# An antibody Fv against an EthD domain-containing protein

The starting design was an antibody Fv set against a partly helical face and an adjoining loop of an EthD domain-containing protein from Ceratocystidaceae. All structures and binding effects were computed, not measured.

Target: MSGTGTFSVSFTYVNDPKASFDLDYYLKTHMPLVESKWKEFGLLGYKVVQYDTSDPDNQPPLRVVCISTWKDEASWKNAFAQSCTAAILDDVPNFSSIPVKPYTGIFY

Starting design: VH: EVQLVESGGSVVQPGRALRLSCAASGIKVRLSRMYWVRQAPGKGLEWLGVIAAIGDSTYYADSVKGRFTISRDNSKNTLYLQMNSLRIEDTAVYYCAKLLGGGPEHRHNTAVWGQGTTVTVSS VL: QSVLTQPRSVSGSPGQSVTISCTGTSSLNLGGYDVSWYQQHPGKAPKFMIYDDSKRASGVPDRFSGSKSGNTASLIISGLQAEDEADYYCSSLISLSDLVFGGGTQLTVL

A model of the two together, with the target as the first chain:
Amino acid sequence: MSGTGTFSVSFTYVNDPKASFDLDYYLKTHMPLVESKWKEFGLLGYKVVQYDTSDPDNQPPLRVVCISTWKDEASWKNAFAQSCTAAILDDVPNFSSIPVKPYTGIFY
Amino acid sequence: EVQLVESGGSVVQPGRALRLSCAASGIKVRLSRMYWVRQAPGKGLEWLGVIAAIGDSTYYADSVKGRFTISRDNSKNTLYLQMNSLRIEDTAVYYCAKLLGGGPEHRHNTAVWGQGTTVTVSS
Amino acid sequence: QSVLTQPRSVSGSPGQSVTISCTGTSSLNLGGYDVSWYQQHPGKAPKFMIYDDSKRASGVPDRFSGSKSGNTASLIISGLQAEDEADYYCSSLISLSDLVFGGGTQLTVL
Repeated sequence: MSGTGTFSVSFTYVNDPKASFDLDYYLKTHMPLVESKWKEFGLLGYKVVQYDTSDPDNQPPLRVVCISTWKDEASWKNAFAQSCTAAILDDVPNFSSIPVKPYTGIFY
Repeated sequence: EVQLVESGGSVVQPGRALRLSCAASGIKVRLSRMYWVRQAPGKGLEWLGVIAAIGDSTYYADSVKGRFTISRDNSKNTLYLQMNSLRIEDTAVYYCAKLLGGGPEHRHNTAVWGQGTTVTVSS
Repeated sequence: QSVLTQPRSVSGSPGQSVTISCTGTSSLNLGGYDVSWYQQHPGKAPKFMIYDDSKRASGVPDRFSGSKSGNTASLIISGLQAEDEADYYCSSLISLSDLVFGGGTQLTVL
């Protein structure tokens, strides 16, 4: 986790009871692919949160979030526009039945 | 097991509009970067445009920008190409495709084309 | 015109090897991008053959191989067979949104 003012992109997957998400594939295959493609374009690191869905009375709106840290917003925009980003996005159906939704932000 | 089936190709006069459909099975169009590509008689493959896997962003080749619109209906798992102000030079076989963006060795590196649908623009 | 240059035609005899080249223009250094190859028989949709410059797609015979050196990618077909007679296209994604195709090469097996 980086300090205050650091640029972040959160890659979110909603908690849809009919959706599937393969966390083992995500951690062992997808995220290494992401690092291999985006590290040279300013990806500094990431952490993955899997939310607790075991309580039927307290269901989270998100199932999984990847919180990534970037050199700056310009680096993120440049990385996303690269041809290699297609390989990352094309991999999503191999672990998720729902689309990823990214959100940009700033760490405090 | 992934299949793409185009339909809607027809003979039309210049200036008319036509909508092509691409029915998908084995993939979800809402999860996929999806392309339209055409091939004029005796010519090579020409990229027309793409719809993003995130949001509804679309990008087009200059030759069709402003005249063609890509959309999808996720509930029908179907991709569309709306073609307006058709010209004789738009005569081609039209393909929808899921194409690779490259990457390291993974089992998901594959590309799929439909069989094509023919559009003929003539007076 | 295409930013990827291919010869218009190549030919070979059964059992020989042929090479089909794909060269970037002065405005496109192909060394920075991954190249795919497609085969197209007359009246058929393109078939996916090679990705990432050199990797064969599933089900493609090992007599098909790809390479890239500098600004030129190559599709190499060894042990030519009559069924290899087709058009061949190189392709590259040069940004997330921009896809380019070579002009195509007609392979004749004599």

H: and L: mark the antibody's heavy and light chains, each numbered sequentially; unprefixed residues belong to the target. H:Arg30 and H:Leu31 lay along the loop from Ser97 to Pro99, and H:Arg33 formed a salt bridge with Asp90. H:Ile54 and L:Leu96 both rested against Phe80 and Leu89, while CDR-H3 reached Leu33, Asp90 and Asn94.

## Step 1: Serine in place of H:Ala53, valine in place of H:Pro104, proline in place of H:Arg107

The complex was predicted to be tighter than the starting one, and all three mutations were carried forward. In CDR-H3, H:Val104 gave up proline's packing on Leu33, H:His108 left Asn94, and H:Asn109 gained a hydrogen bond to the Asp90 backbone. H:Ser53 only grazed the target and H:Pro107 made no lasting contact, so the benefit may have come from a resettled loop.

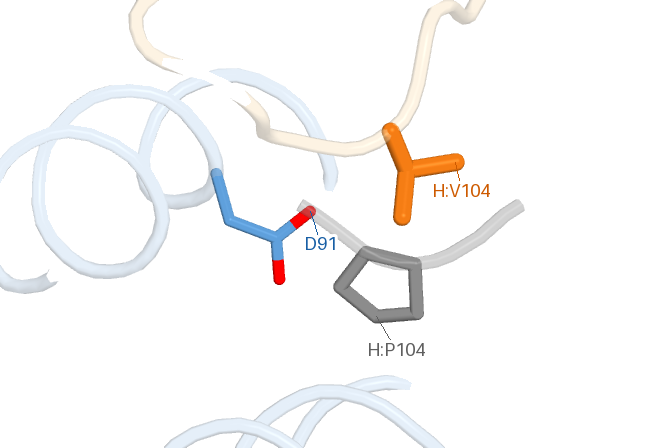
Valine (orange) in place of H:Pro104 (gray, overlaid on the new pose), near the target's Asp91 (blue). Throughout, dashed lines are the polar contacts of just the one model drawn; a bond that most other predictions lack is treated as absent in the text.

## Step 2: Tyrosine in place of H:Lys28, arginine in place of H:Ser53, valine in place of H:Ile54

The predicted grip loosened greatly. The variant could not be placed reliably, leaving its contacts unknown. A bulky arginine may have crowded the CDR-H2 position beside Leu89 and Pro99.

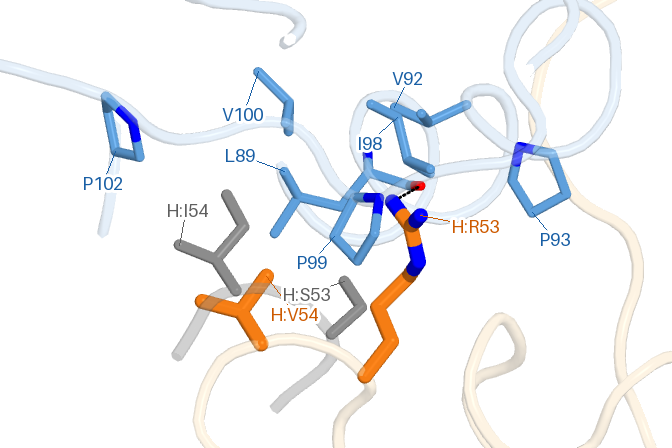
Arginine and valine in place of H:Ser53 and H:Ile54, near Leu89, Pro99 and Val100.

## Step 3: Proline in place of H:Arg30, tyrosine in place of H:Leu99, glycine in place of H:Leu100

This variant was expected to bind far less strongly. Proline, which has no hydrogen-bond donor, lost arginine's bond to the Ser97 backbone. Beside the two CDR-H3 mutations, the backbone bond from H:Gly101 to Asp90 also disappeared.

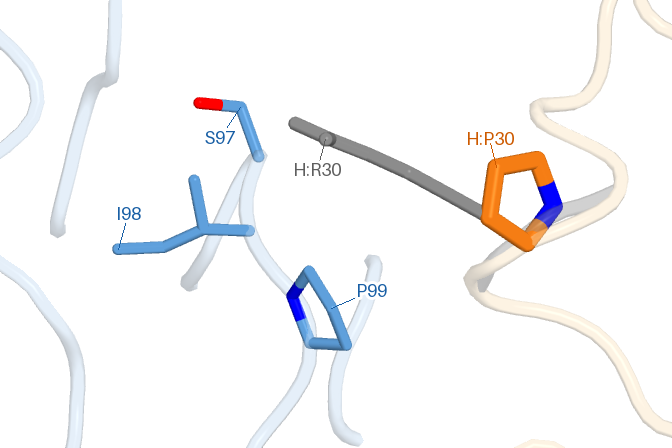
Proline in place of H:Arg30, near Ser97 and Pro99.

## Step 4: Alanine in place of H:Gly101, arginine in place of H:His106

Predicted binding improved, and this variant became the best design so far. Alanine kept the backbone bond to Asp90 and added a methyl group against Ala86. Histidine had bonded to Asn94; the longer arginine bonded to that residue's backbone and also reached Tyr25. H:Asn109 gained packing on Pro93 and Asn94 and a hydrogen bond to the latter. Either mutation, or both, could have helped.

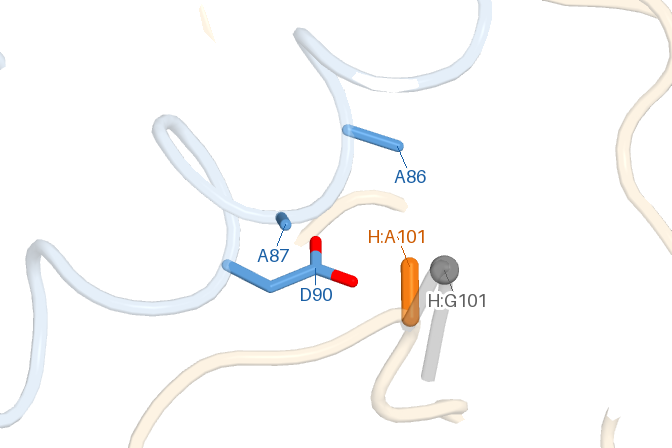
Alanine in place of H:Gly101, near Ala86 and Asp90.

## Step 5: Phenylalanine in place of H:Leu31, aspartate in place of H:Ile54, phenylalanine in place of H:Leu99

These mutations were predicted to strongly disfavor complex formation. Aspartate lost all of isoleucine's packing on Phe80, Leu89, Val100 and Pro102, plausibly because this nonpolar patch could not compensate a charge. H:Phe31 kept Pro99 but lost Ser97 and Ile98.

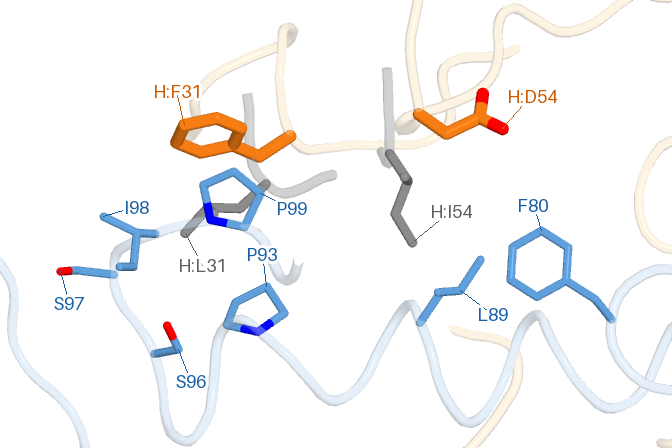
Phenylalanine and aspartate in place of H:Leu31 and H:Ile54, near Phe80, Leu89 and Pro99.

## Step 6: Leucine in place of H:Ala101, isoleucine in place of L:Leu93, threonine in place of L:Ser95

The modelled complex was less tight than that of the best design so far. H:Leu101 made the same contacts as alanine, and L:Ile93 added packing on Ser83. The contacts did not explain the decline.

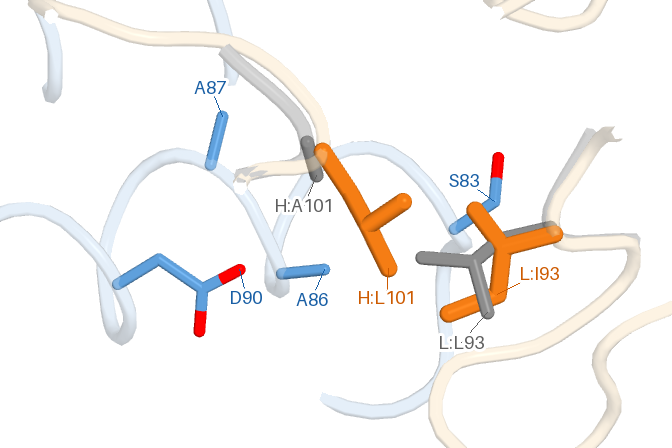
Leucine and isoleucine in place of H:Ala101 and L:Leu93, near Ser83, Ala86 and Asp90.

## Step 7: Isoleucine in place of H:Leu100, threonine in place of H:Arg106, methionine in place of L:Leu93

The computed grip loosened sharply. The short threonine bonded to Asn94 but did not reach Tyr25, and H:Asn109 lost its hold on Pro93 and Asn94. The other two positions remained marginal contacts.

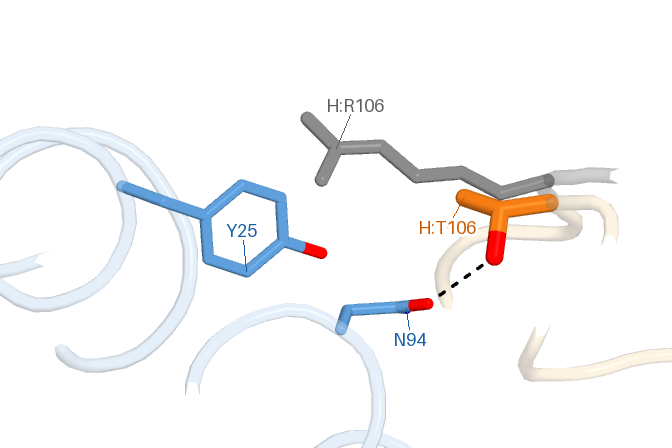
Threonine in place of H:Arg106, near Tyr25 and Asn94.

## Step 8: Tyrosine in place of H:Arg106, isoleucine in place of L:Leu93, valine in place of L:Leu96

Much weaker binding was predicted. Tyrosine traded Tyr25 and Asn94 for Thr29. In CDR-L3, leucine had packed on Phe80, Ala81, Thr85, Ala86 and Leu89, with a backbone bond to Ala81. Valine merely brushed this surface, perhaps being too short.

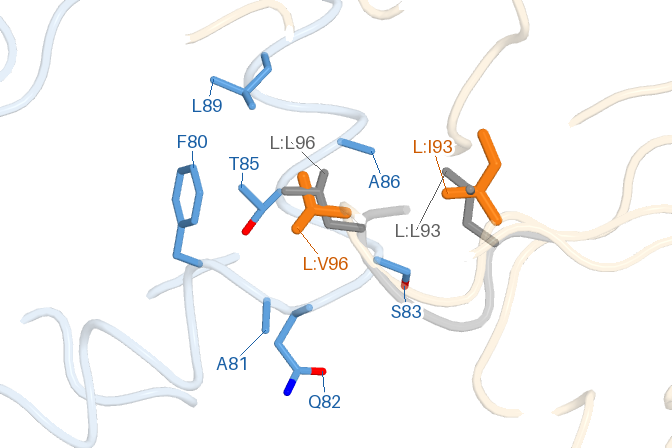
Isoleucine and valine in place of L:Leu93 and L:Leu96, near Phe80, Ser83 and Leu89.

## Step 9: Arginine in place of H:Gly103, histidine in place of L:Asp34

Predicted binding fell back from the best design so far. Arginine gained packing on Leu33, but the largely neutral histidine lost aspartate's salt bridge from CDR-L1 to Lys37, which may have mattered more.

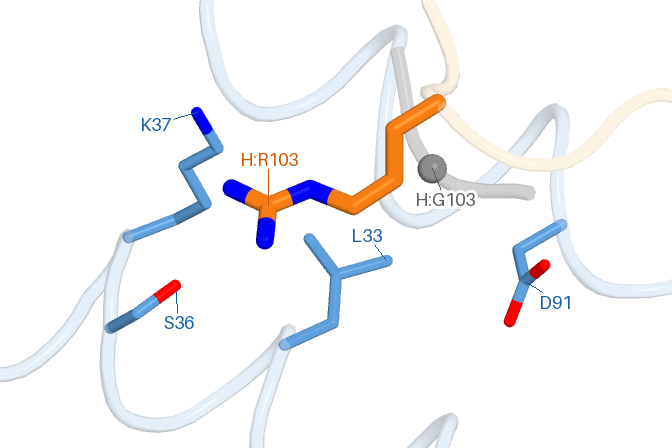
Arginine in place of H:Gly103, near Leu33, Lys37 and Asp91.

## Step 10: Alanine in place of L:Ser95, isoleucine in place of L:Leu96

The pair left predicted complex formation about unchanged and was not kept. Isoleucine lost packing on Phe80 and Leu89 but retained Ala81, Thr85, Ala86 and the backbone bond, which apparently sufficed. Alanine, like serine, only skimmed the target.

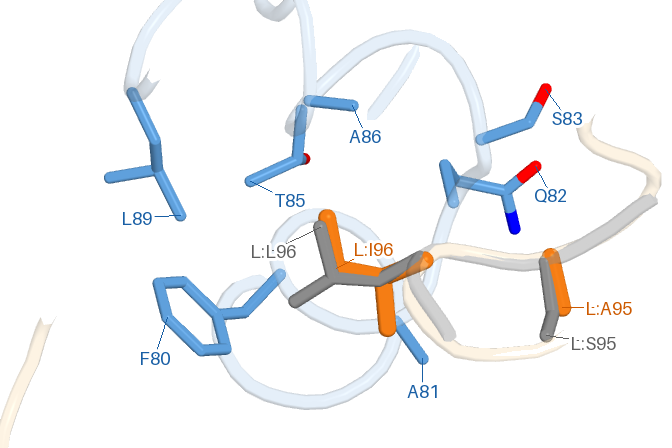
Alanine and isoleucine in place of L:Ser95 and L:Leu96, near Ala81, Thr85 and Ala86.

## Step 11: Isoleucine in place of H:Leu31, threonine in place of H:Ile54, arginine in place of H:Gly102

The complex was predicted to be far less tight. H:Ile31 preserved the loop contacts, and H:Arg102 added a salt bridge to Asp91. However, the small, polar threonine withdrew from the nonpolar patch and L:Asp34 lost Lys37, losses that may have outweighed the gain.

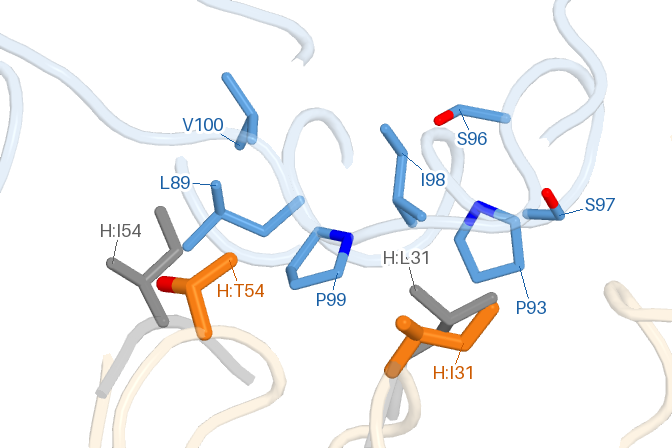
Isoleucine and threonine in place of H:Leu31 and H:Ile54, near Leu89, Pro99 and Val100.

## Step 12: Alanine in place of H:Arg33, H:Ser53 and L:Ser95

The modelled grip slackened greatly. Removing the CDR-H1 arginine erased the Asp90 salt bridge and packing on Ala86. This was the likeliest cause, since the other alanines had appeared in the starting design and step 10, respectively.

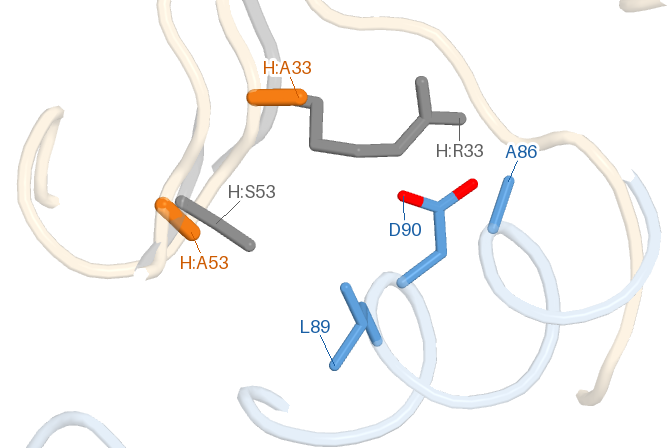
Alanine in place of H:Arg33 and H:Ser53, near Ala86, Leu89 and Asp90.

## Step 13: Threonine in place of H:Arg30, histidine in place of H:Gly102, arginine in place of L:Leu96

This variant was expected to bind less strongly. L:Arg96 kept most of leucine's packing and added hydrogen bonds, and histidine packed on Ala87. Yet threonine lost the Ser97 bond, and CDR-H3 lost backbone bonds to Asp90 and Asn94.

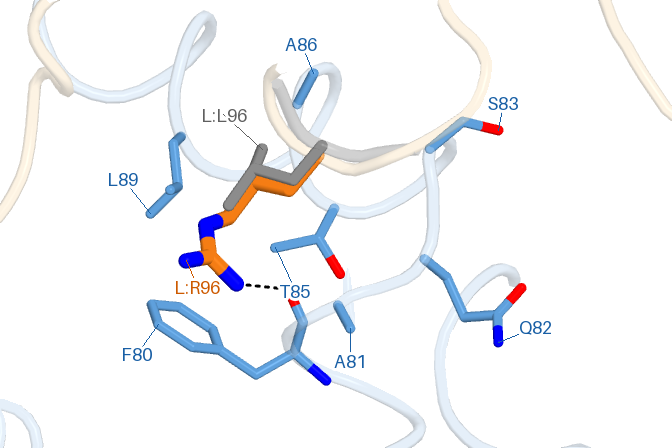
Arginine in place of L:Leu96, near Phe80, Ala81 and Gln82.

## Step 14: Valine in place of H:Ile54, alanine in place of L:Ser95, isoleucine in place of L:Leu96

Predicted binding roughly matched the best design so far, which was retained. Valine still packed on Leu89 and Pro102, though not on Phe80 or Val100. Comparison with step 10 suggested that it cost little, pointing to the other mutations in step 2. Threonine is similar in size, so nonpolar character seemed more important here than length.

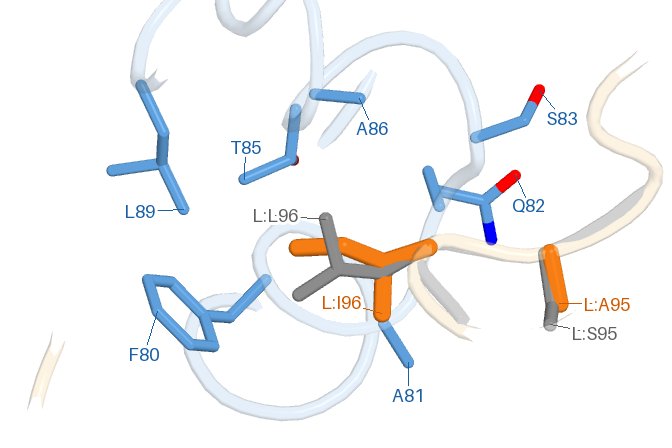
Alanine and isoleucine in place of L:Ser95 and L:Leu96, near Ala81 and Thr85.

## Step 15: Lysine in place of H:Ile54, threonine in place of H:Leu100

Complex formation was predicted to be strongly disfavored. Neither new residue held a contact, and H:Leu31 lost its packing along the target loop. Like aspartate, lysine appeared ill suited to the nonpolar patch.

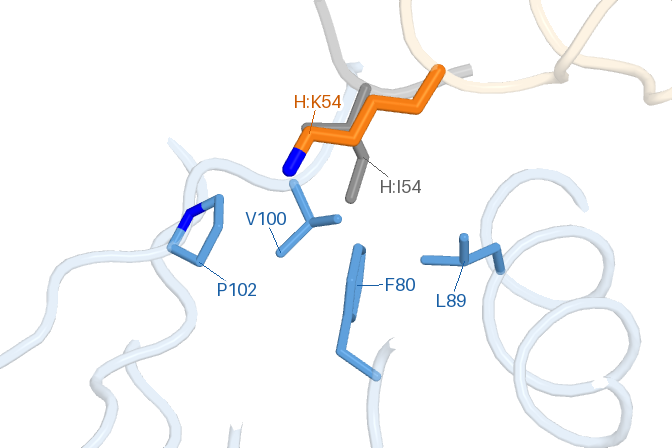
Lysine in place of H:Ile54, near Phe80, Leu89, Val100 and Pro102.

## Step 16: Isoleucine in place of H:Arg106, glutamate in place of L:Ser95

The computed complex was less tight. Isoleucine packed on Asn94 but lost Tyr25 and the hydrogen bond, consistent with a preference for a long, flexible donor. Glutamate stayed peripheral.

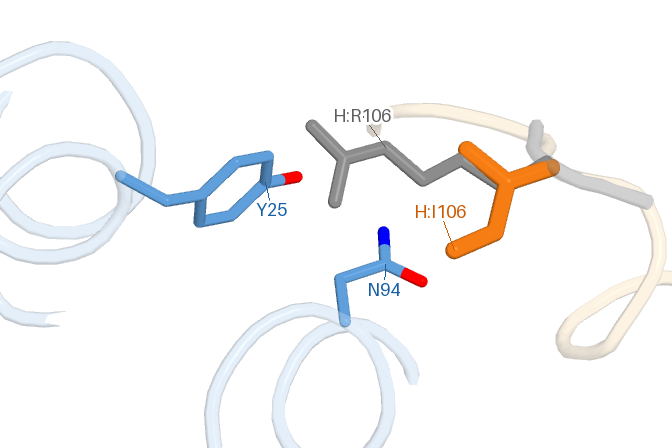
Isoleucine in place of H:Arg106, near Tyr25 and Asn94.

## Step 17: Alanine in place of H:Gly103, glycine in place of H:Asn109

The predicted grip loosened. Glycine lacked the amide that had bonded to Asp90 and Asn94, and alanine made no lasting contact. The backbone bond from H:Val104 to Asn94 and the Lys37 salt bridge also vanished, suggesting a wider disturbance.

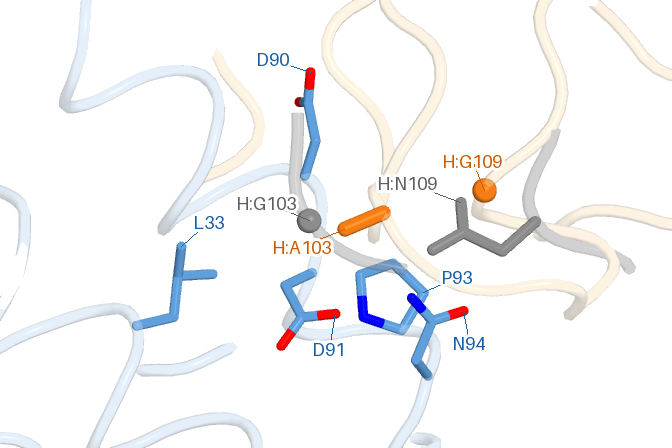
Alanine and glycine in place of H:Gly103 and H:Asn109, near Asp90, Pro93 and Asn94.

## What the target wants from a binder

The best design overall came from step 4. It carried H:Ser53, H:Ala101, H:Val104, H:Arg106 and H:Pro107, and was predicted to bind far better than the start, with a confidently modelled interface.

Final design: VH: EVQLVESGGSVVQPGRALRLSCAASGIKVRLSRMYWVRQAPGKGLEWLGVIASIGDSTYYADSVKGRFTISRDNSKNTLYLQMNSLRIEDTAVYYCAKLLAGGVERPHNTAVWGQGTTVTVSS VL: QSVLTQPRSVSGSPGQSVTISCTGTSSLNLGGYDVSWYQQHPGKAPKFMIYDDSKRASGVPDRFSGSKSGNTASLIISGLQAEDEADYYCSSLISLSDLVFGGGTQLTVL

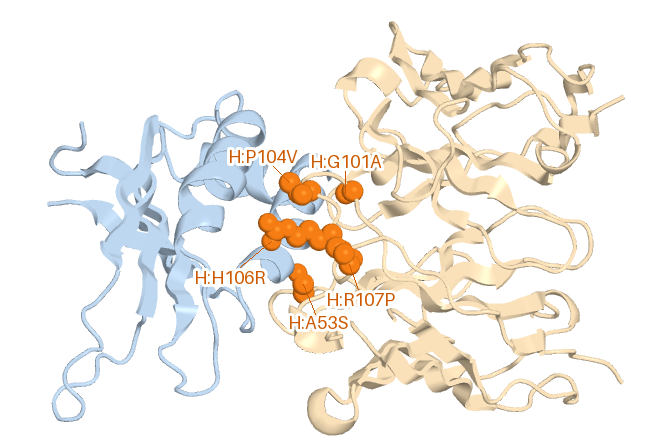
The final complex, with the target pale blue, the binder pale orange and the mutated side chains as orange spheres.

Although mutations were always tried in groups, the predictions favored aliphatic side chains on the surface around Phe80 and Leu89: isoleucine or valine at H:54, and leucine or isoleucine at L:96. They also favored two salt bridges, H:Arg33 to Asp90 and L:Asp34 to Lys37, with H:Arg30 and H:Leu31 holding the loop at Ser97. In CDR-H3 they favored a small alanine at H:101, a long arginine at H:106 spanning Tyr25 and Asn94, and the amide of H:Asn109.

The predictions argued against polar or charged residues at H:54, valine at L:96, replacing the contacting arginines, and mutating the glycines at H:102 and H:103. New contacts did not make up for the loss of established hydrogen bonds, salt bridges and nonpolar packing in those variants.